# Side-chain substitutions in a minibinder against a Streptomyces SMI1/KNR4 family protein

The target was an SMI1/KNR4 family protein from Streptomyces.

Target sequence: MKLFRKPRVYPEGPFWSVYARLVDEGFVDDRQSQGLTESAIEEISRDQGVLLVPQYADFLRCMGAGSGRTLIGETIFHPAVLGIRANAEAMCAEFGIDCDFRDALFVASHQGYIYYYVDLRDGGVHCLTEDSVGAVRVADSFSAFLYDFVKSA

Starting binder sequence: MDAELLERTRDGRIVEQTYRMETPKGILEFIISYHDARGRPFDPEKDTGYSVTVEFRNGVIRQVPAKKNLFENIAALAEEVE

This is the structural model for those sequences.
């Protein structure tokens, strides 16, 4: 029996390049990916209080509602990602972490005690934990972060 | 709204809990999956700040926040995806 699959043509851009790699390498099943409507993407932007970086918006359009069992255990998909900034701020208040999030876009968390945000000034992704003195830069862009995050999950 | 826990299983660090819930539209069955970082069964009253992955019988999978009214929110989501 011959399985016949038509390759998808993806838009250009850093997210789509990473997405194509994740699909090709077997870490993401494109058939399971569900994107968000523009209304839901606007909801996330309002919840964060900042404009979304283009790579993150592309992620949301492509797989922002989920992608099968990809990233189980990580808070990254709508609607679970709503409130993630407020949760990070509450953690910082509880543990006495002095952080300024005016230029931050929160994109993911692990179990409510590790948070990842994009620094809007340079596009880098930072990791903040409840026992850290401050955030640590872990990737040069959201797309680079996503590639590593999916593969390490 | 209360849900009956039917089964709890583990696959590595991921715990799956199968529920049955009576809703005005009938019986809803679903599986909640989460990462067991706290070493105890999931409890929506204690596990705020978490999210859970919900799988419905039609194969649809969604991620929802773990918070008060979790099961009511799952029932509402089920109407959208079924």
């Amino acid at each position: 029996m011959k399985l016949f699959r038509k390759p998808r043509v993806y838009p250009e851009g850093p997210f789509w390049s990473v997405y194509a790699r994740l699909v090709d390498e077997g870490f993401v099943d494109d058939r399971q990916s569900q994107g968000l409507t523009e209304s839901a993407i606007e909801e996330i932007s309002r919840d964060q209080g900042v404009l979304l970086v283009p790579q993150y918006a592309d992620f949301l359009r492509c797989m922002g509602a989920g992608s099968g069992r990809t990233l189980i255990g990580e808070t990254i998909f709508h609607p679970a990602v709503l409130g993630i900034r407020a949760n990070a701020e509450a953690m910082c208040a509880e543990f006495g972490i002095d952080c300024d999030f005016r230029d931050a876009l929160f994109v993911a968390s692990h179990q409510g005690y590790i948070y990842y945000y994009v620094d809007l000034r340079d596009g880098g992704v930072h990791c903040l934990t409840e026992d850290s003195v401050g955030a640590v830069r872990v990737a040069d862009s959201f797309s680079a972060f996503l590639y590593d995050f999916v593969k390490s999950a | 709204m209360d849900a009956e826990l039917l089964e709890r299983t583990r696959d590595g660090r991921i715990v799956e809990q199968t529920y049955r819930m009576e809703t005005p539209k009938g019986i809803l069955e679903f599986i909640i999956s989460y990462h067991d970082a706290r070493g105890r069964p999931f409890d929506p009253e204690k596990d705020t700040g978490y999210s859970v992955t919900v799988e419905f019988r039609n194969g649809v999978i969604r991620q929802v926040p773990a918070k008060k009214n979790l099961f009511e929110n799952i029932a509402a989501l089920a109407e959208e995806v079924e």

However plausible they seem, all the structures and binding effects described here were computed, not measured.

Trial 1. Lysine in place of the binder's Glu55, with arginine in place of Gln63, was predicted to bind worse than the starting design, which remained the parent. Glu55 had made no steady contact. Gln63, on the fifth strand, had hydrogen-bonded to the backbone of target Glu74, Ile76 and Phe77 while resting against Thr75, Phe77 and Ala80. The variant could not be placed reliably, perhaps because arginine is too long for that site and cannot accept hydrogen bonds as an amide does.

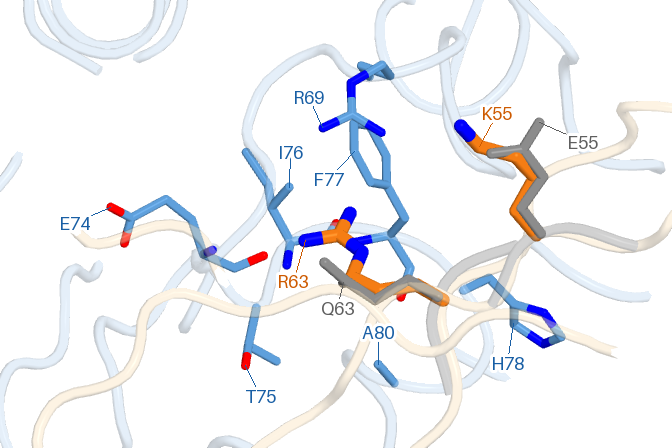
Arg63 and Lys55 overlaid on the parent's pose near target Arg69 and Glu74 to Phe77, with old side chains gray, new ones orange and target residues blue. Each close-up shows one of several predicted models, with close polar atoms joined by dashes; the text counts only contacts that most of the models share.

Trial 2. With histidine in place of Gly49 and leucine in place of Gln63, the binder came out behind in the prediction, and its position was uncertain. Leucine has no polar group to offer the target backbone. Histidine also added bulk to a loop that had just grazed target Asn87, Gln111 and Gly112, so either substitution could have been responsible.

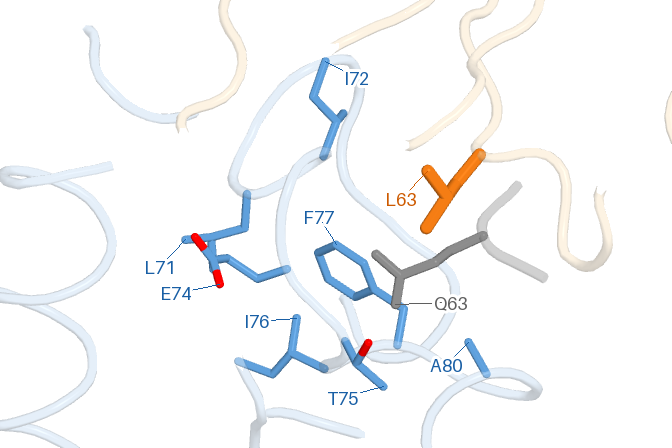
Leucine in place of Gln63, with target Glu74 to Phe77 and Ala80.

Trial 3. Aspartate in place of Glu55 and methionine in place of Gln63 gave a design predicted to bind worse, with no dependable pose. The first merely shortened an acid that had no steady partner. Suspicion therefore fell on methionine, which resembles glutamine in reach but lacks its hydrogen-bonding amide.

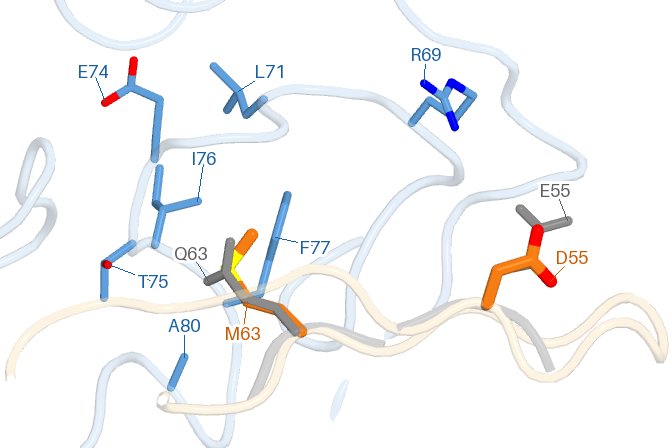
Met63 and Asp55 overlaid on the parent's pose, with target Arg69 and Glu74 to Phe77.

Trial 4. Threonine in place of Ser51, together with arginine in place of Val64, came out behind in the prediction. Ser51, on the fourth strand, had packed against and hydrogen-bonded to target Thr75, while Val64 only brushed target Ala80. Threonine keeps the hydroxyl, but its extra methyl may have crowded the contact. With both changed and the pose unresolved, the cause stayed open.

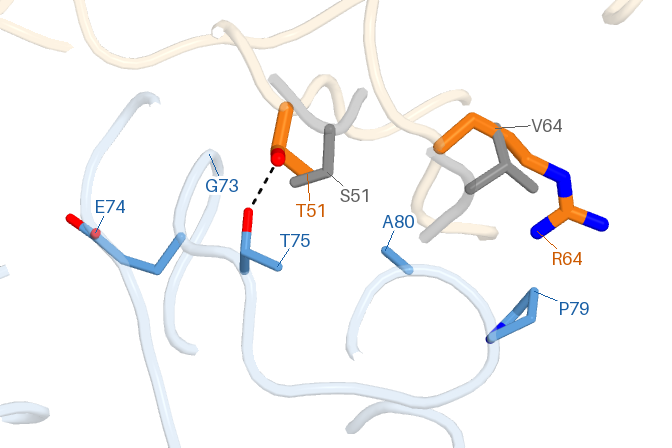
Threonine in place of Ser51 and arginine in place of Val64, with target Thr75, Pro79 and Ala80.

Trial 5. Glutamate in place of His35 was predicted to bind worse. This third-strand histidine had lain against target His110, and the variant found no convincing position. Exchanging the ring for an acid near target Glu74 may have cost packing and added repulsion.

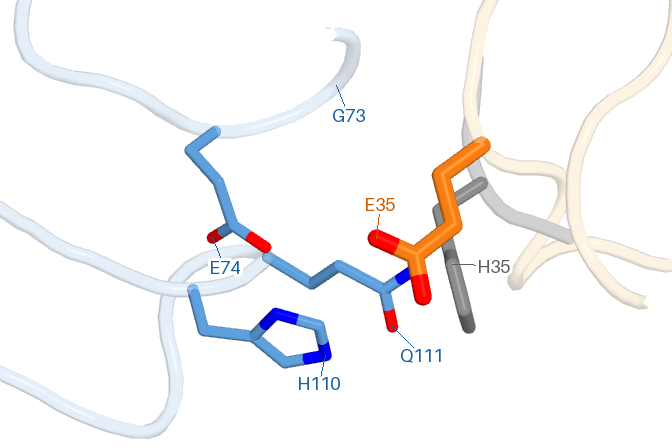
Glutamate in place of His35, with target Glu74, His110 and Gln111.

Trial 6. Glutamate in place of His35, now with phenylalanine in place of Ile61, came out ahead in the prediction and became the parent. On the fifth strand, Ile61 had touched target Gly68, whereas Phe61 covered Arg69 as well. A flat ring suits both the exposed backbone of a glycine and the long side chain of an arginine. Glu35 sat near the like charge of target Glu74, and binder Ala37 lost contact with target Gln111. Since Glu35 alone had fallen behind, the comparison credited Phe61.

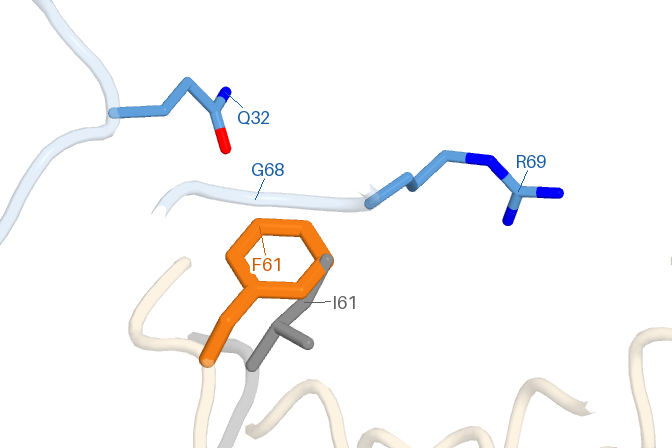
Phenylalanine in place of Ile61, with target Gln32, Gly68 and Arg69.

Trial 7. Asparagine in place of Val64 was predicted to bind much worse, and the model could not settle on a pose. Valine's faint contact with target Ala80 hardly explained this. Its branched side chain favors strand structure, however, and may have helped to hold the neighboring Gln63 in position.

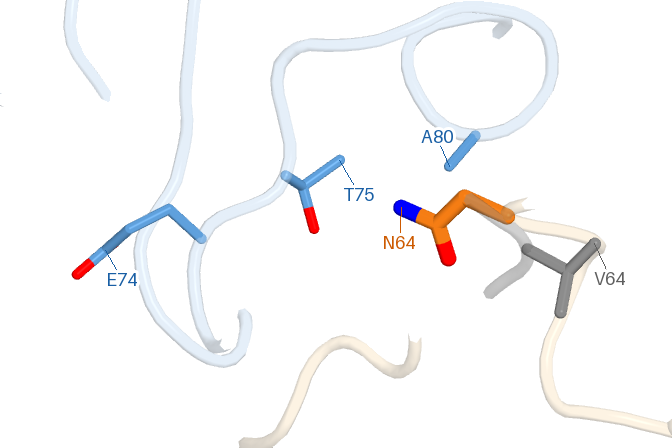
Asn64 overlaid on the parent's pose, with target Glu74, Thr75 and Ala80.

Trial 8. With lysine in place of Arg13, the binder came out far ahead in the prediction and became the new parent. Neither residue at this loop position touched the target steadily. Elsewhere, the backbone of binder Glu35 gained a hydrogen bond to target Gln111, but the contacts did not reveal why so conservative a substitution mattered so much.

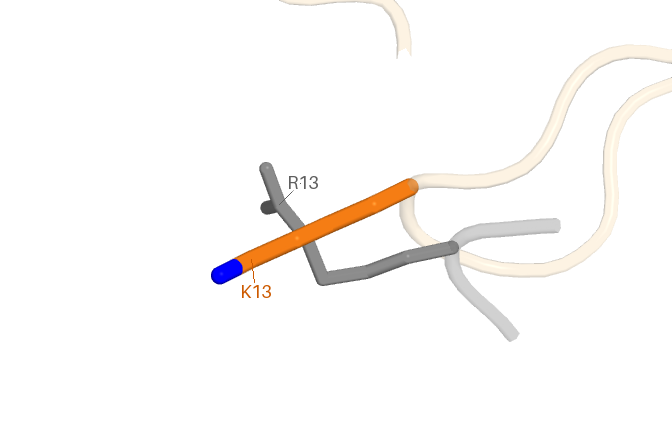
Lysine in place of Arg13, with no target residue near enough to be drawn.

Trial 9. Phenylalanine in place of Tyr34 and glutamine in place of Tyr50 produced a design predicted to bind worse. Binder residue 34 still only skimmed target Ile72, and loop residue 50 still lay against target Gln111. The loss of a hydroxyl at one site or a broad ring at the other might have mattered, but the contacts showed no clear cause.

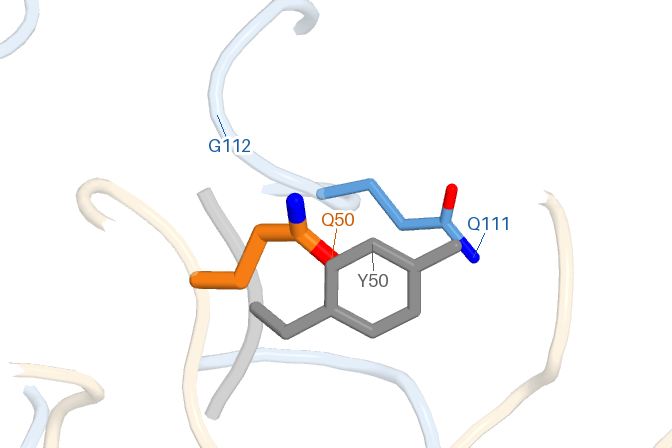
Glutamine in place of Tyr50, with target Gln111 and Gly112.

Trial 10. The binder received lysine in place of Tyr34, glutamine in place of Glu35, lysine in place of Arg62 and asparagine in place of Leu77. It came out far behind in the prediction, without a reliable pose. Arg62 had hydrogen-bonded to target Gln34 and packed against target Ala65, contacts that the shorter lysine might not reach. Tyr34 and Leu77 had little or no target contact but may have supported the binder's fold. Any benefit of removing the charge near target Glu74 was hidden.

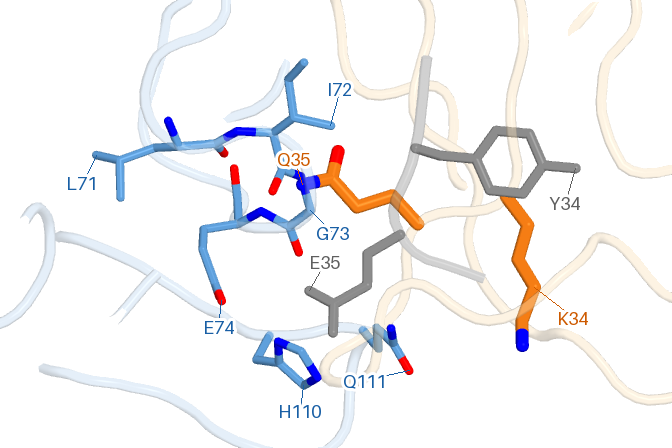
Gln35 and Lys34 overlaid on the parent's pose, with target Ile72, Glu74, His110 and Gln111.

Trial 11. Leucine in place of Ile14 was predicted to bind much worse. From the second strand, isoleucine had packed against target Ile72, whereas leucine only grazed Ile72 and Arg69. Because the two are isomers, the result suggested that shape mattered here beyond hydrophobicity.

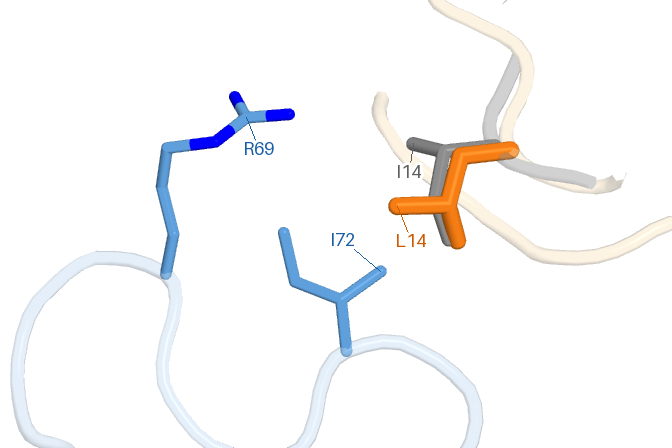
Leucine in place of Ile14, with target Arg69 and Ile72.

Trial 12. Aspartate in place of Glu16, lysine in place of Arg40, arginine in place of Tyr50 and leucine in place of Glu82 together came out ahead in the prediction, and all were carried forward. Asp16 kept the salt bridge to target Arg69, and binder Ser33 gained a hydrogen bond to that arginine. Arg50 preserved the packing on target Gln111 and added a hydrogen bond the parent had lacked, as suits a long donor beside an amide. Residues 40 and 82 had no steady contacts. The new bonds may explain the gain, though no substitution was tested alone.

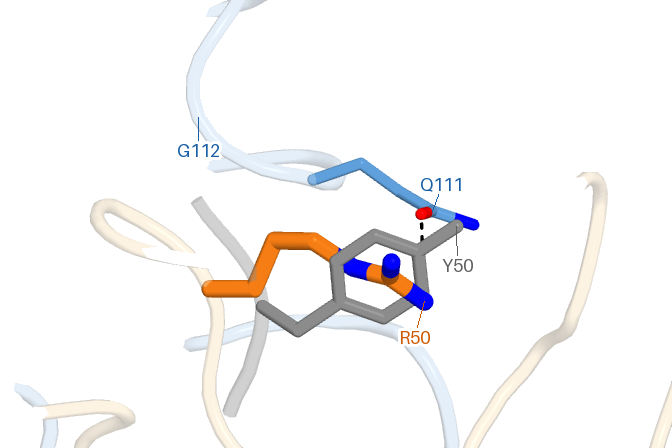
Arginine in place of Tyr50, with target Gln111 and Gly112.

Trial 13. Combining leucine in place of Ile14 with leucine in place of Pro65 left the binder far behind the new parent in the prediction. Leu14 did pack against target Ile72 this time, and Leu65 met target Ala80 as proline had, so lost contacts were not the explanation. Isoleucine's branching and proline's rigidity may have helped to shape the binder itself.

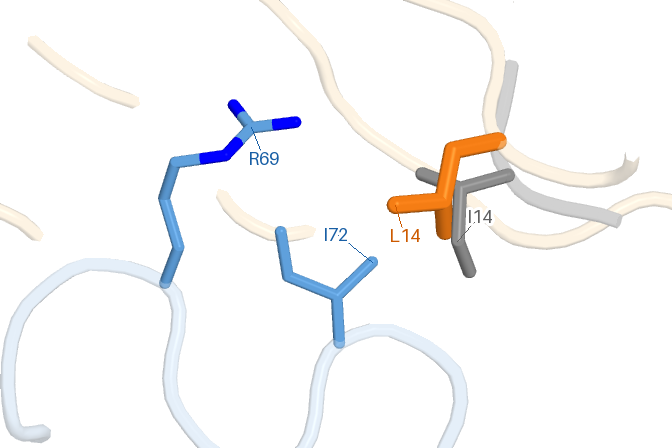
Leucine in place of Ile14, with target Arg69 and Ile72.

Trial 14. A variant with valine in place of Ile14, lysine in place of Ser33, leucine in place of Arg50 and alanine in place of Phe61 was predicted to bind much worse. Its pose was undetermined. Valine and alanine offered less surface to target Ile72, Gly68 and Arg69, lysine brought positive charge toward Arg69, and leucine could not hydrogen-bond to Gln111. Any of these could have contributed.

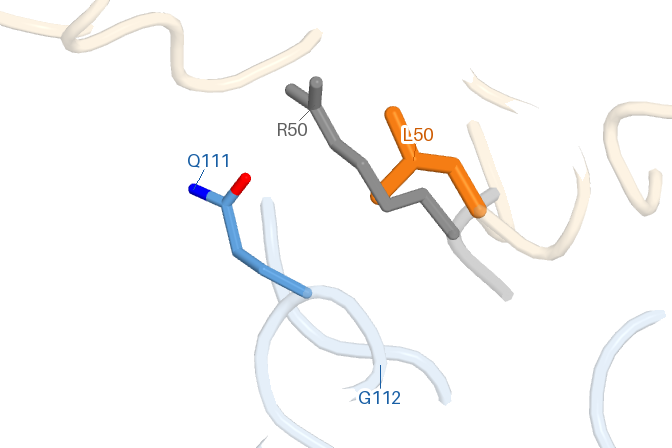
Leu50 overlaid on the parent's pose, with target Gln111 and Gly112.

Trial 15. Asparagine in place of Asp16 and aspartate in place of Gln63 came out far behind in the prediction, with no trustworthy placement. Asparagine removed the charge that had paired with target Arg69. Aspartate is shorter than glutamine and cannot donate hydrogen bonds to backbone carbonyls, so the polar contacts at both sites probably suffered.

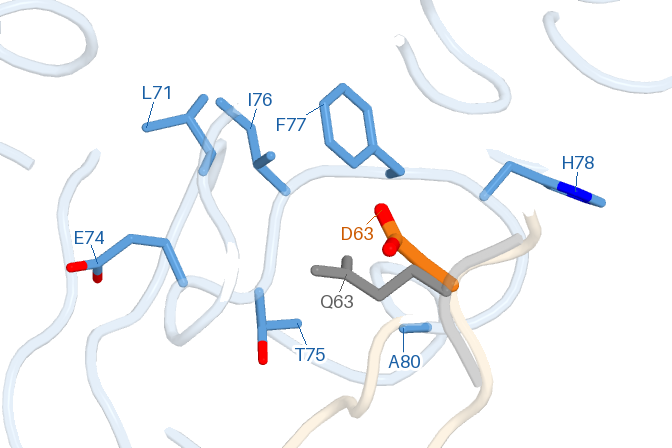
Asp63 overlaid on the parent's pose, with target Glu74 to His78 and Ala80.

Trial 16. With glutamate in place of Thr53 and lysine in place of Arg62, the design was predicted to bind much worse. Glu53, on the fourth strand, still touched target Ile72 but set a charge against a nonpolar side chain. Lys62 gave up target Gln34 and Ala65 and merely brushed Pro79. Binder Ser33 and Phe61 also lost a hydrogen bond and packing, respectively, with target Arg69, and Glu35 lost a hydrogen bond to target Gln111, suggesting a wider disturbance.

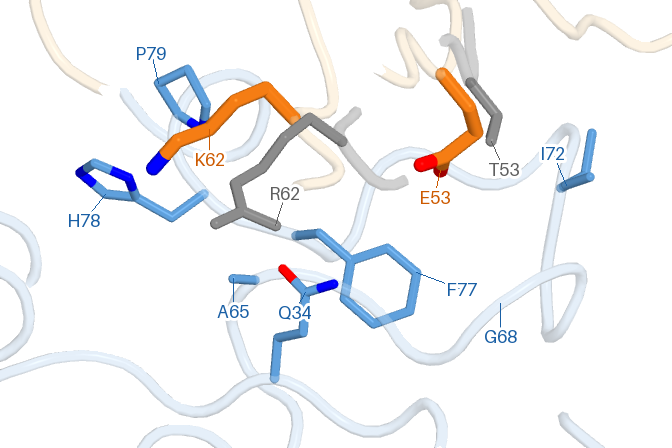
Glutamate in place of Thr53 and lysine in place of Arg62, with target Gln34, Ala65, Ile72 and Pro79.

Trial 17. Valine in place of Pro65 came out behind in the prediction. It kept the contact with target Ala80, but binder Gln63 no longer packed against target Thr75. Proline's constrained backbone may thus have helped to seat the fifth strand.

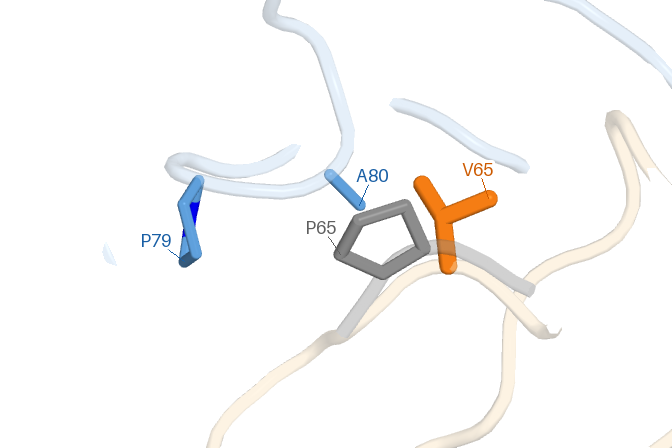
Valine in place of Pro65, with target Pro79 and Ala80.

Trial 18. Glutamine in place of Arg62, paired with isoleucine in place of Gln63, was predicted to bind much worse and gave no credible pose. Gln62 may have been too short to reach target Gln34, and the side chain of Ile63 could not hydrogen-bond to the target backbone.

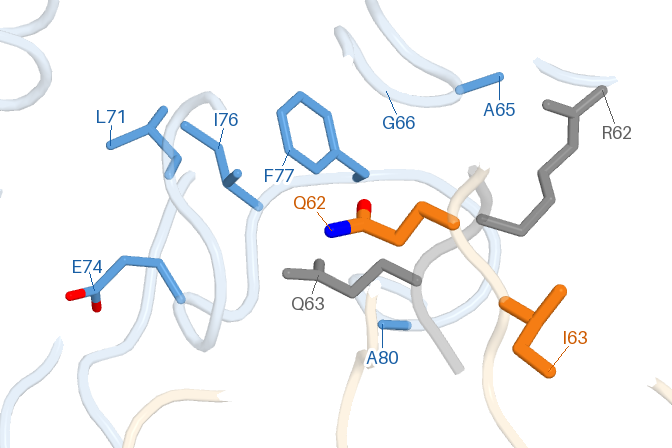
Isoleucine in place of Gln63 and glutamine in place of Arg62, with target Ala65, Glu74, Ile76 and Phe77.

Trial 19. Tryptophan in place of Ser51 and methionine in place of Val64 came out far behind in the prediction, and the binder's position was unclear. The large indole probably could not fit where serine had bonded to target Thr75, while methionine lacked the branching that may have steadied the fifth strand.

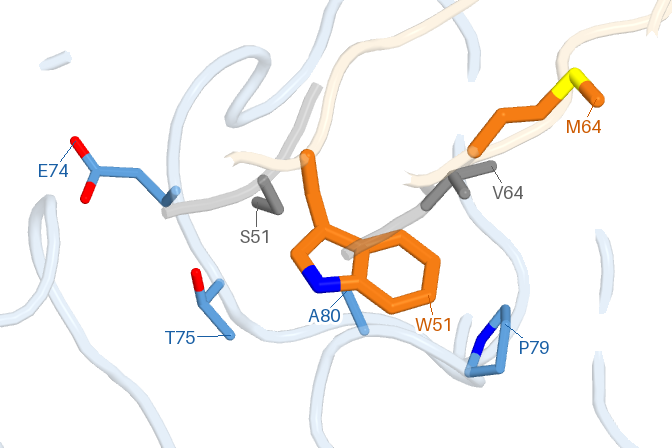
Tryptophan in place of Ser51 and methionine in place of Val64, with target Thr75, Pro79 and Ala80.

The best design was that of trial 12, which carried Lys13, Asp16, Glu35, Lys40, Arg50, Phe61 and Leu82. It was predicted to bind far better than the starting design, with a confidently modelled interface.

Final binder sequence: MDAELLERTRDGKIVDQTYRMETPKGILEFIISYEDARGKPFDPEKDTGRSVTVEFRNGVFRQVPAKKNLFENIAALAEEVL

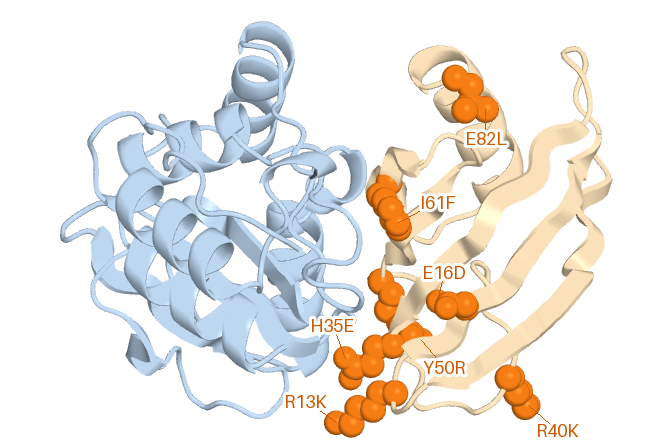
The final complex, with the target pale blue, the binder pale orange and side chains that differ from the start as orange spheres.

Against this target, the predictions favored a binder whose strands meet the loop residues from Gly68 to Phe77. Glutamine at binder position 63 supplied an amide for the target backbone, and every variant replacing it fell behind, although each carried another substitution. Around it, the preferred residues were an aromatic ring at 61 for target Gly68 and Arg69, arginine at 62 for target Gln34, and valine and proline at 64 and 65 beside target Ala80.

The best model met target Ile72 with Ile14, Ser33 and Thr53, paired Arg69 with an acid at 16, and gave Thr75 a small hydroxyl at 51. Arg50 and Glu35 hydrogen-bonded to target Gln111, and the backbone of Gly49 to Gly112, though Glu35 remained near a like charge and was never shown to help. Lysine at 13 was strongly favored for reasons the contacts left unexplained. The predictions argued against leucine at 14 and asparagine at 64 and, less directly, against bulk at 51, charge at 53, and shorter or nonpolar replacements for Arg62 and Gln63.